The starting design was an 83-residue, three-helix minibinder against the glycine cleavage system transcriptional repressor of an unclassified Shewanella.

Target sequence: MQQTLITNVQGKIAANTLTELAKISRQAGAHWLTCKLIQLDGQFSALIKLEIDTEKLLTLQQALSQAMPQLSFQYHEIAAVPTPHTITKFLTLDCLDRQGLTHDIQHLLMDIDAQIDEFEHSRMMVSSIGETVYRANIRVRLVEDMSDDELTRAIENISHGMRVTVEPLLHS

Starting binder: NILTKEEQKRVYELIDEFMKEFVPVIDRLHKAEAPGIEIMFRFNDAADEYAKKKGLSQQEFNLFMRKSFDSFIAELPKLPPRQ

Co-folded model of the target and the binder:
């Protein structure tokens, strides 16, 4: 009997960490469907969607923890979930930094029923004007297709001077 | 609608044209000690107005707004420090 689960992996990454994770998983009878990995300053976090026979799950867990004891693993069974958020948009938000900005962005996205898949931000000090520029790159999923103009206008109301852009579709 | 290379080139030419017009505005606002928020608002408004006047498609508009903002941000470090 096959089951599908999400494996959360965290720790320090080495050159072959992903390769070894995949190898050990395959040897324990797991089939990776999707892997999403982020790295920040030598630390990584990965979500791995995999299929495995239920009777092999304990063996997989033991193999990973024994082979890679410096990594942290968590396992979650996937329940059947409606998939209403099928429309993906990539957004860049630029504005002057202020207190509470990230909270306000997240709150607005929740209000319009946008699911955040990726959220990263950075700050750049521009000494010539004595200001810090905040940039957020956000991948969102929506239930229904909003026009780019409607989406950007709604988000730009969060802060005076905010610019929201949708990633253009370009030929190579 | 996906932009062709020729459409992309047209948009980049428009960005160059717009920035040639707007850089002097940045210099004047900076010399007048306008707050950074005012400079950014003036840029956003001017870029939006310029792009709408050119009748860009949605994807051309998205490219213009993104890349013109990059050009604007690249100009800010060139300004002399305020004292």

Every structure and binding outcome described here was computed, not measured.

The binder's N-terminal loop lay along the target's tail, with Leu3 hydrogen-bonded backbone to backbone with target Leu169 and His171. Helix 2 covered target Leu96, His160 and Arg163. Helix 3 crossed the target's strands, placing Asn62 and Leu63 against target Pro168, Asp70 in a salt bridge with target Arg135, and Leu76 on target Val126. Each design was made from, and compared with, the best one so far, called the reference.

## Design 1: I2K + L3Y

On this prediction, I2K + L3Y would make binding much weaker. In the N-terminal loop, Ile2 had rested against target Leu169, Leu170 and His171, and Leu3 against Leu170. The variant could not be placed reliably. A charge or a bulky ring may suit this leucine-rich stretch poorly, but the two effects were not separated.

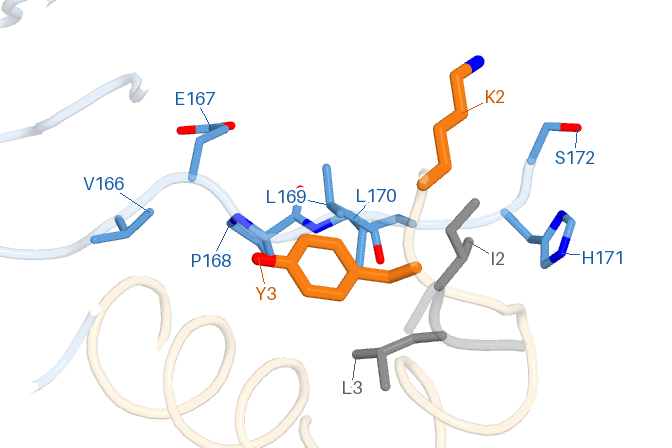
I2K + L3Y overlaid on the earlier pose beside target Val166 to Ser172, with old side chains gray, new ones orange and target residues blue. These views use one predicted model apiece and draw its polar contacts as dashes; only those that persist from model to model count as bonds in the text.

## Design 2: I2Y + S71G

If I2Y + S71G were made, binding would probably improve, and this design became the reference. Tyr2 kept the contacts with target Leu169, Leu170 and His171, perhaps covering them more fully with its ring. Position 71 in helix 3 had no lasting target contact as either serine or glycine, although an indirect effect remained possible.

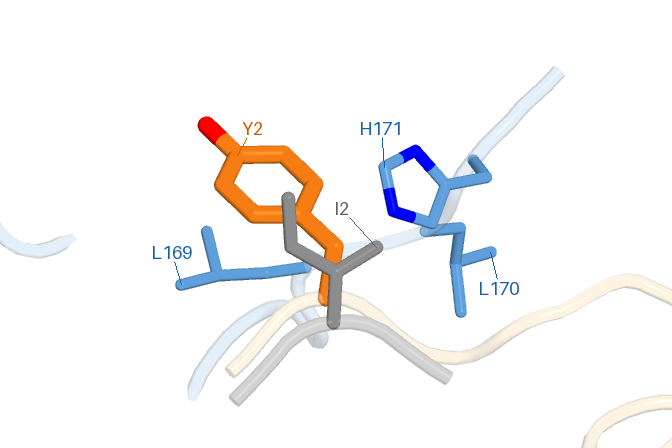
I2Y beside target Leu169, Leu170 and His171.

## Design 3: I73F + L79N

Our model suggested that I73F + L79N severely hindered recognition of the target. Ile73 in helix 3 had sat on target Val133, while Leu79 in the C-terminal loop only grazed target Ser128 and Ile129. No dependable binding arrangement emerged. Crowding by phenylalanine was one possible cause, and the loss of a nonpolar loop residue another.

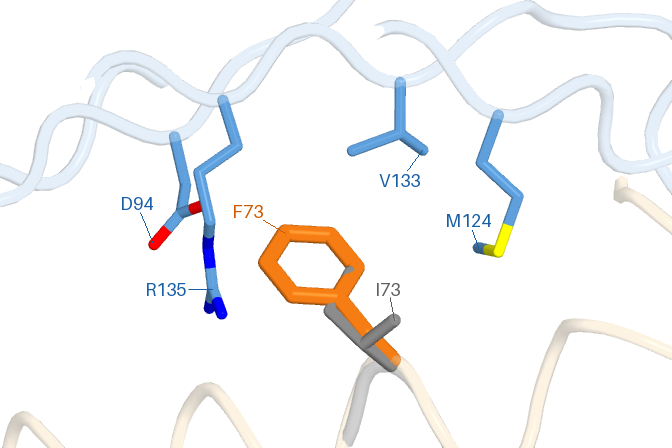
I73F overlaid on the earlier pose near target Asp94, Met124, Val133 and Arg135.

## Design 4: L63V + L79I

With L63V + L79I, modelled binding dropped sharply. Leu63 in helix 3 had contacted target Pro168 and Leu170, whereas Leu79 was peripheral. The variant's placement was uncertain. Valine is shorter than leucine and less favorable in a helix, so even this conservative substitution may have loosened the packing.

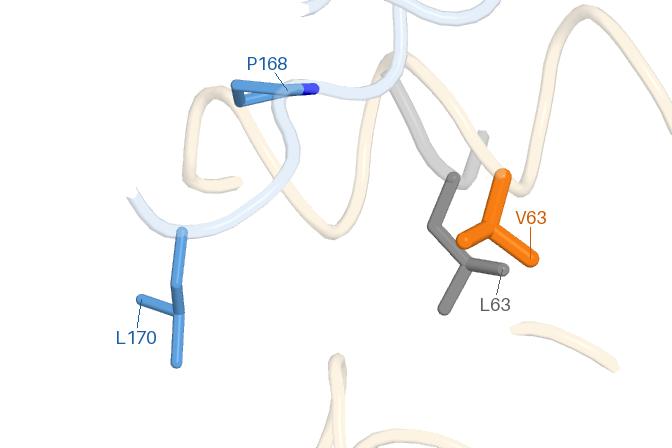
L63V beside target Pro168 and Leu170.

## Design 5: N1I + Y2H + I37L

N1I + Y2H + I37L was predicted to make binding much weaker. In the N-terminal loop, Ile1 still only brushed target Leu169, and His2 kept the tyrosine's partners. Leu37 in helix 2 held target Leu96 but lost His160. Elsewhere, binder Lys5 left target Ser172 and binder Leu63 left target Leu170, suggesting a looser fit in two regions.

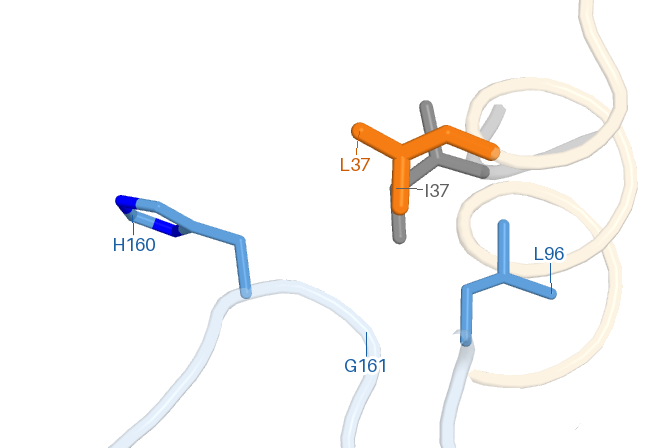
I37L near target Leu96, His160 and Gly161.

## Design 6: F61V + L79A + R82A

If F61V + L79A + R82A were made, binding would probably be compromised. Phe61 in helix 3 had skimmed target Asp149, and the loop residues Leu79 and Arg82 had skimmed target Ser128. Their smaller replacements made no lasting contact. Binder Ile37 also lost target His160, Ile73 lost target Val133, and Leu76 lost its hydrogen bond to target Ser128, so these marginal residues may have helped seat the binder.

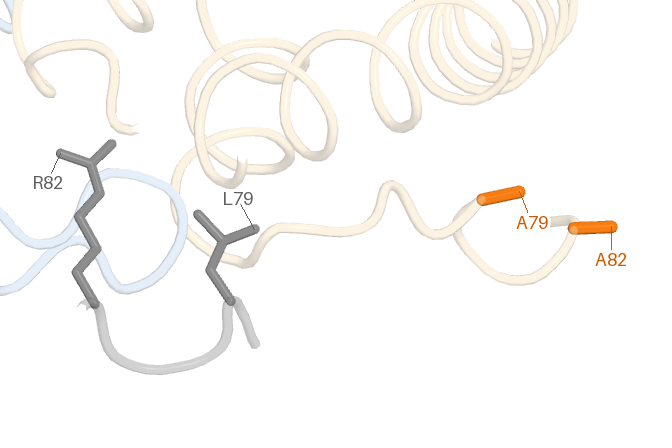
L79A + R82A, with the old binder laid onto the new pose and no target residue near enough to draw.

## Design 7: G36N + N62M + D70E

Our model suggested that G36N + N62M + D70E greatly hindered recognition. Gly36 in helix 2 had lain just within reach of target Leu96, Ile129 and Glu131. In helix 3, Asn62 had hydrogen-bonded to target Asp148, and Asp70 had paired with target Arg135. No trustworthy complex was obtained. Methionine lacks asparagine's amide, and glutamate carries its charge farther out, so either could have upset a polar contact.

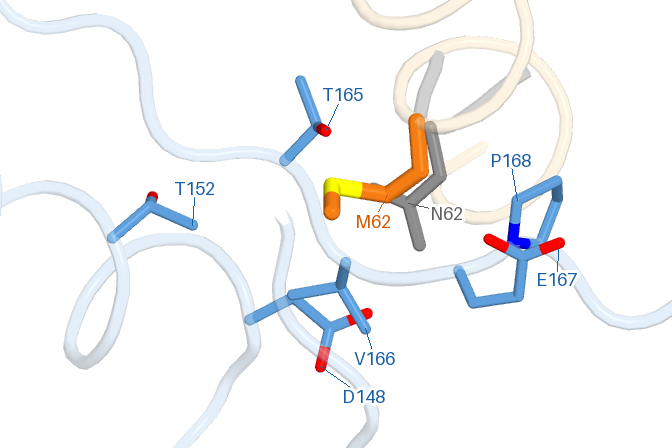
N62M overlaid on the earlier pose near target Asp148, Val166 and Pro168.

## Design 8: N44Q + N62V

With N44Q + N62V, binding fell steeply in the model. Asn44 in helix 2 had hydrogen-bonded to target Gly161 and Arg163, and Asn62 had fitted against target Val166 and Pro168 while bonding to Asp148. The binder's position became unclear, plausibly because one amide was moved outward and the other removed.

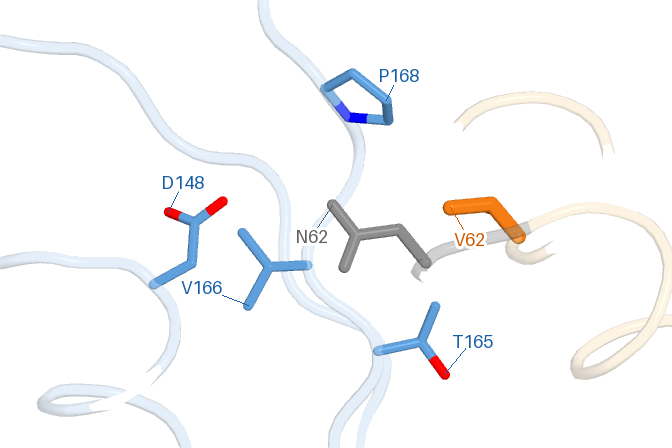
N62V among target Asp148, Thr165, Val166 and Pro168.

## Design 9: L3M + N62Q + L76Y

On this prediction, L3M + N62Q + L76Y would make binding far weaker. Three separate sites changed together: Leu3 on target Leu170, Asn62 by target Asp148, and Leu76, late in helix 3, on target Val126. Each replacement was longer and may have fitted poorly, but without a reliable complex the cause stayed open.

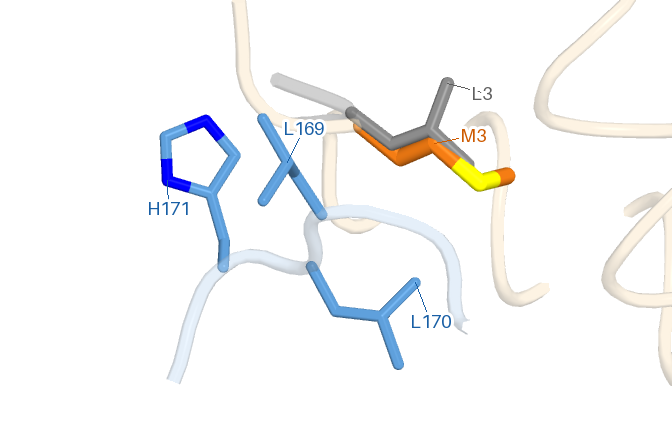
L3M beside target Leu169, Leu170 and His171.

## Design 10: G36F + L63F

If G36F + L63F were made, binding would probably be badly compromised. One ring replaced a glycine close to target Leu96 and Ile129, and the other replaced the leucine on target Pro168 and Leu170. No convincing fit was found. Both sites offered nonpolar partners, so size or shape seemed a likelier problem than polarity.

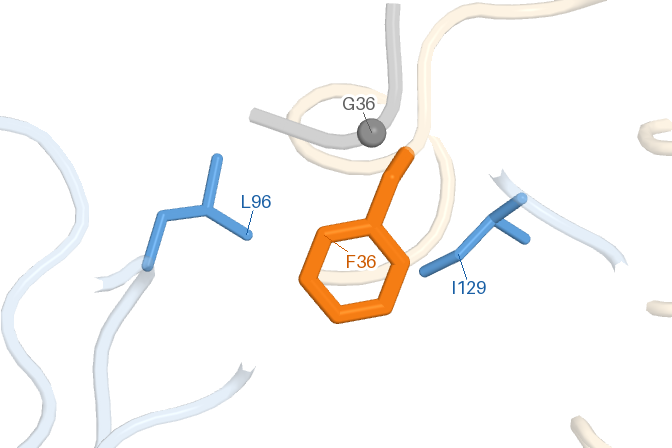
G36F near target Leu96 and Ile129.

## Design 11: L63N + P80K

Our model suggested that L63N + P80K strongly hindered recognition. Asparagine put a polar group where Leu63 had met target Pro168 and Leu170, while lysine replaced a rigid loop proline that had grazed target Ser128. The new contacts could not be established, but lost hydrophobic packing was a reasonable suspect.

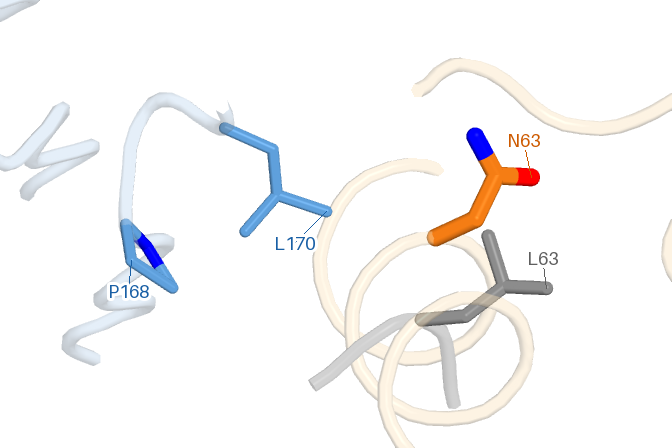
L63N beside target Pro168 and Leu170.

## Design 12: D48E + Q58H

With D48E + Q58H, modelled binding dropped. In helix 2, Glu48 turned a faint contact with target Arg163 into a salt bridge. In helix 3, His58 kept the glutamine's contact with target Asp148 and added a hydrogen bond to it. These apparent gains did not explain the result.

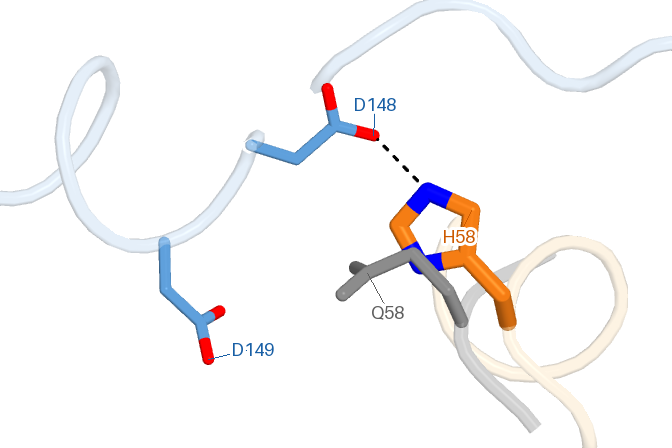
Q58H beside target Asp148 and Asp149.

## Design 13: Y2I + K5Y

Y2I + K5Y was predicted to make binding weaker. The restored Ile2 touched the same target residues as Tyr2, and Tyr5 in helix 1 stayed on target Ser172 while adding a hydrogen bond to its backbone. The contacts offered no explanation. A preference for tyrosine at position 2 would agree with design 2, though neither design isolated it.

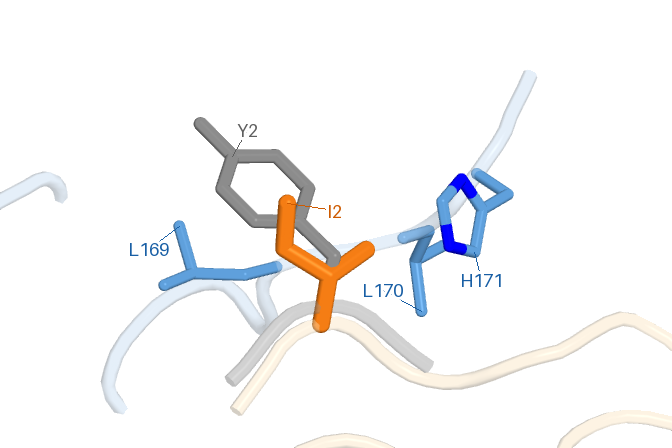
Y2I beside target Leu169, Leu170 and His171.

## Design 14: L63K + D70E + L76V

If L63K + D70E + L76V were made, binding would probably suffer greatly. These helix 3 substitutions put a charge at the site facing target Pro168 and Leu170, lengthened the partner of target Arg135, and shortened the side chain on target Val126. Any of them could have contributed, and the binder found no well-defined position.

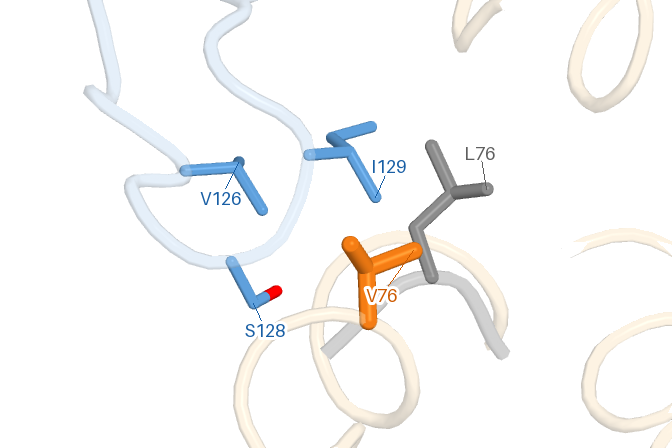
L76V near target Val126, Ser128 and Ile129.

## Design 15: I37Q + R82V

Our model suggested that I37Q + R82V enhanced recognition, and this design became the reference. Gln37 in helix 2 preserved the packing against target Leu96 and His160 and added a hydrogen bond to the His160 backbone. In the C-terminal loop, where Arg82 had only brushed target Ser128, Val82 bonded to it backbone to backbone and leaned on target Ile129. Either the amide or the added nonpolar contact could have helped.

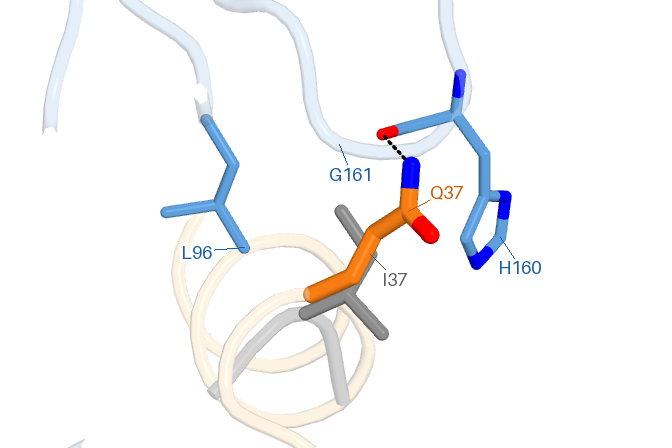
I37Q near target Leu96, His160 and Gly161.

## Design 16: F41D + M65Y + P77L

With F41D + M65Y + P77L, modelled binding rose, and all three were kept. In helix 2, Phe41 had rested on target His160 and Gly161, whereas Asp41 touched and hydrogen-bonded to His160. In helix 3, Tyr65 extended the methionine's contact with target Arg163 to Thr165. Leu77 reached target Met124 and Val126, suitable nonpolar partners, where proline had merely grazed Ser128.

Binder His30 also gained a hydrogen bond to target Ser128, and binder Asn62 reached target Thr165. Together, the gains apparently outweighed the loss of hydrogen bonds from Gln37 to target His160 and from Asn44 to target Arg163.

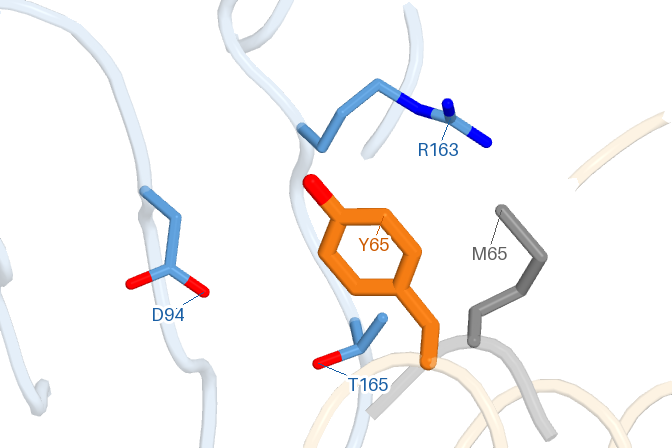
M65Y near target Asp94, Arg163 and Thr165.

## What the predictions favor

The best design overall was design 16, carrying I2Y + I37Q + F41D + M65Y + S71G + P77L + R82V. It was predicted to bind far better than the start, with moderate confidence in its interface.

Final binder: NYLTKEEQKRVYELIDEFMKEFVPVIDRLHKAEAPGQEIMDRFNDAADEYAKKKGLSQQEFNLFYRKSFDGFIAELLKLPPVQ

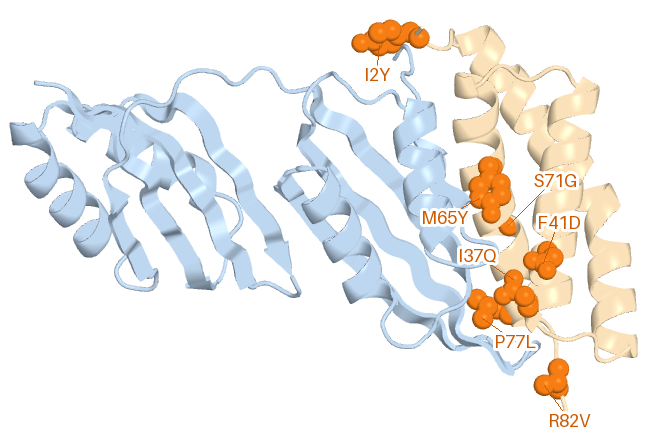
The whole final complex, with the target pale blue, the binder pale orange and side chains that differ from the start as orange spheres.

The predictions favor keeping the binder's helix 3 contacts: a short amide at 62 near target Val166, leucine at 63 on target Pro168, aspartate at 70 against target Arg135, and aliphatic side chains at 73 and 76 on target Val133 and Val126. They also favor retaining Leu3 along the target's tail and Asn44 beside target Gly161.

Predicted gains came around that core, with tyrosines at binder positions 2 and 65, polar side chains at 37 and 41 beside target His160, and aliphatic ones at 77 and 82 along target Met124 to Ile129. These arrived in groups, so none earned credit alone.

Above all, the predictions argue against replacing binder Asn62 or Leu63. Every design that did so fared far worse, even with a conservative replacement, although other substitutions always came along. Changes at Leu3, Gly36, Asp70 and Leu76 carry a similar but less certain warning, and an extra hydrogen bond or salt bridge is not enough reason to expect stronger binding.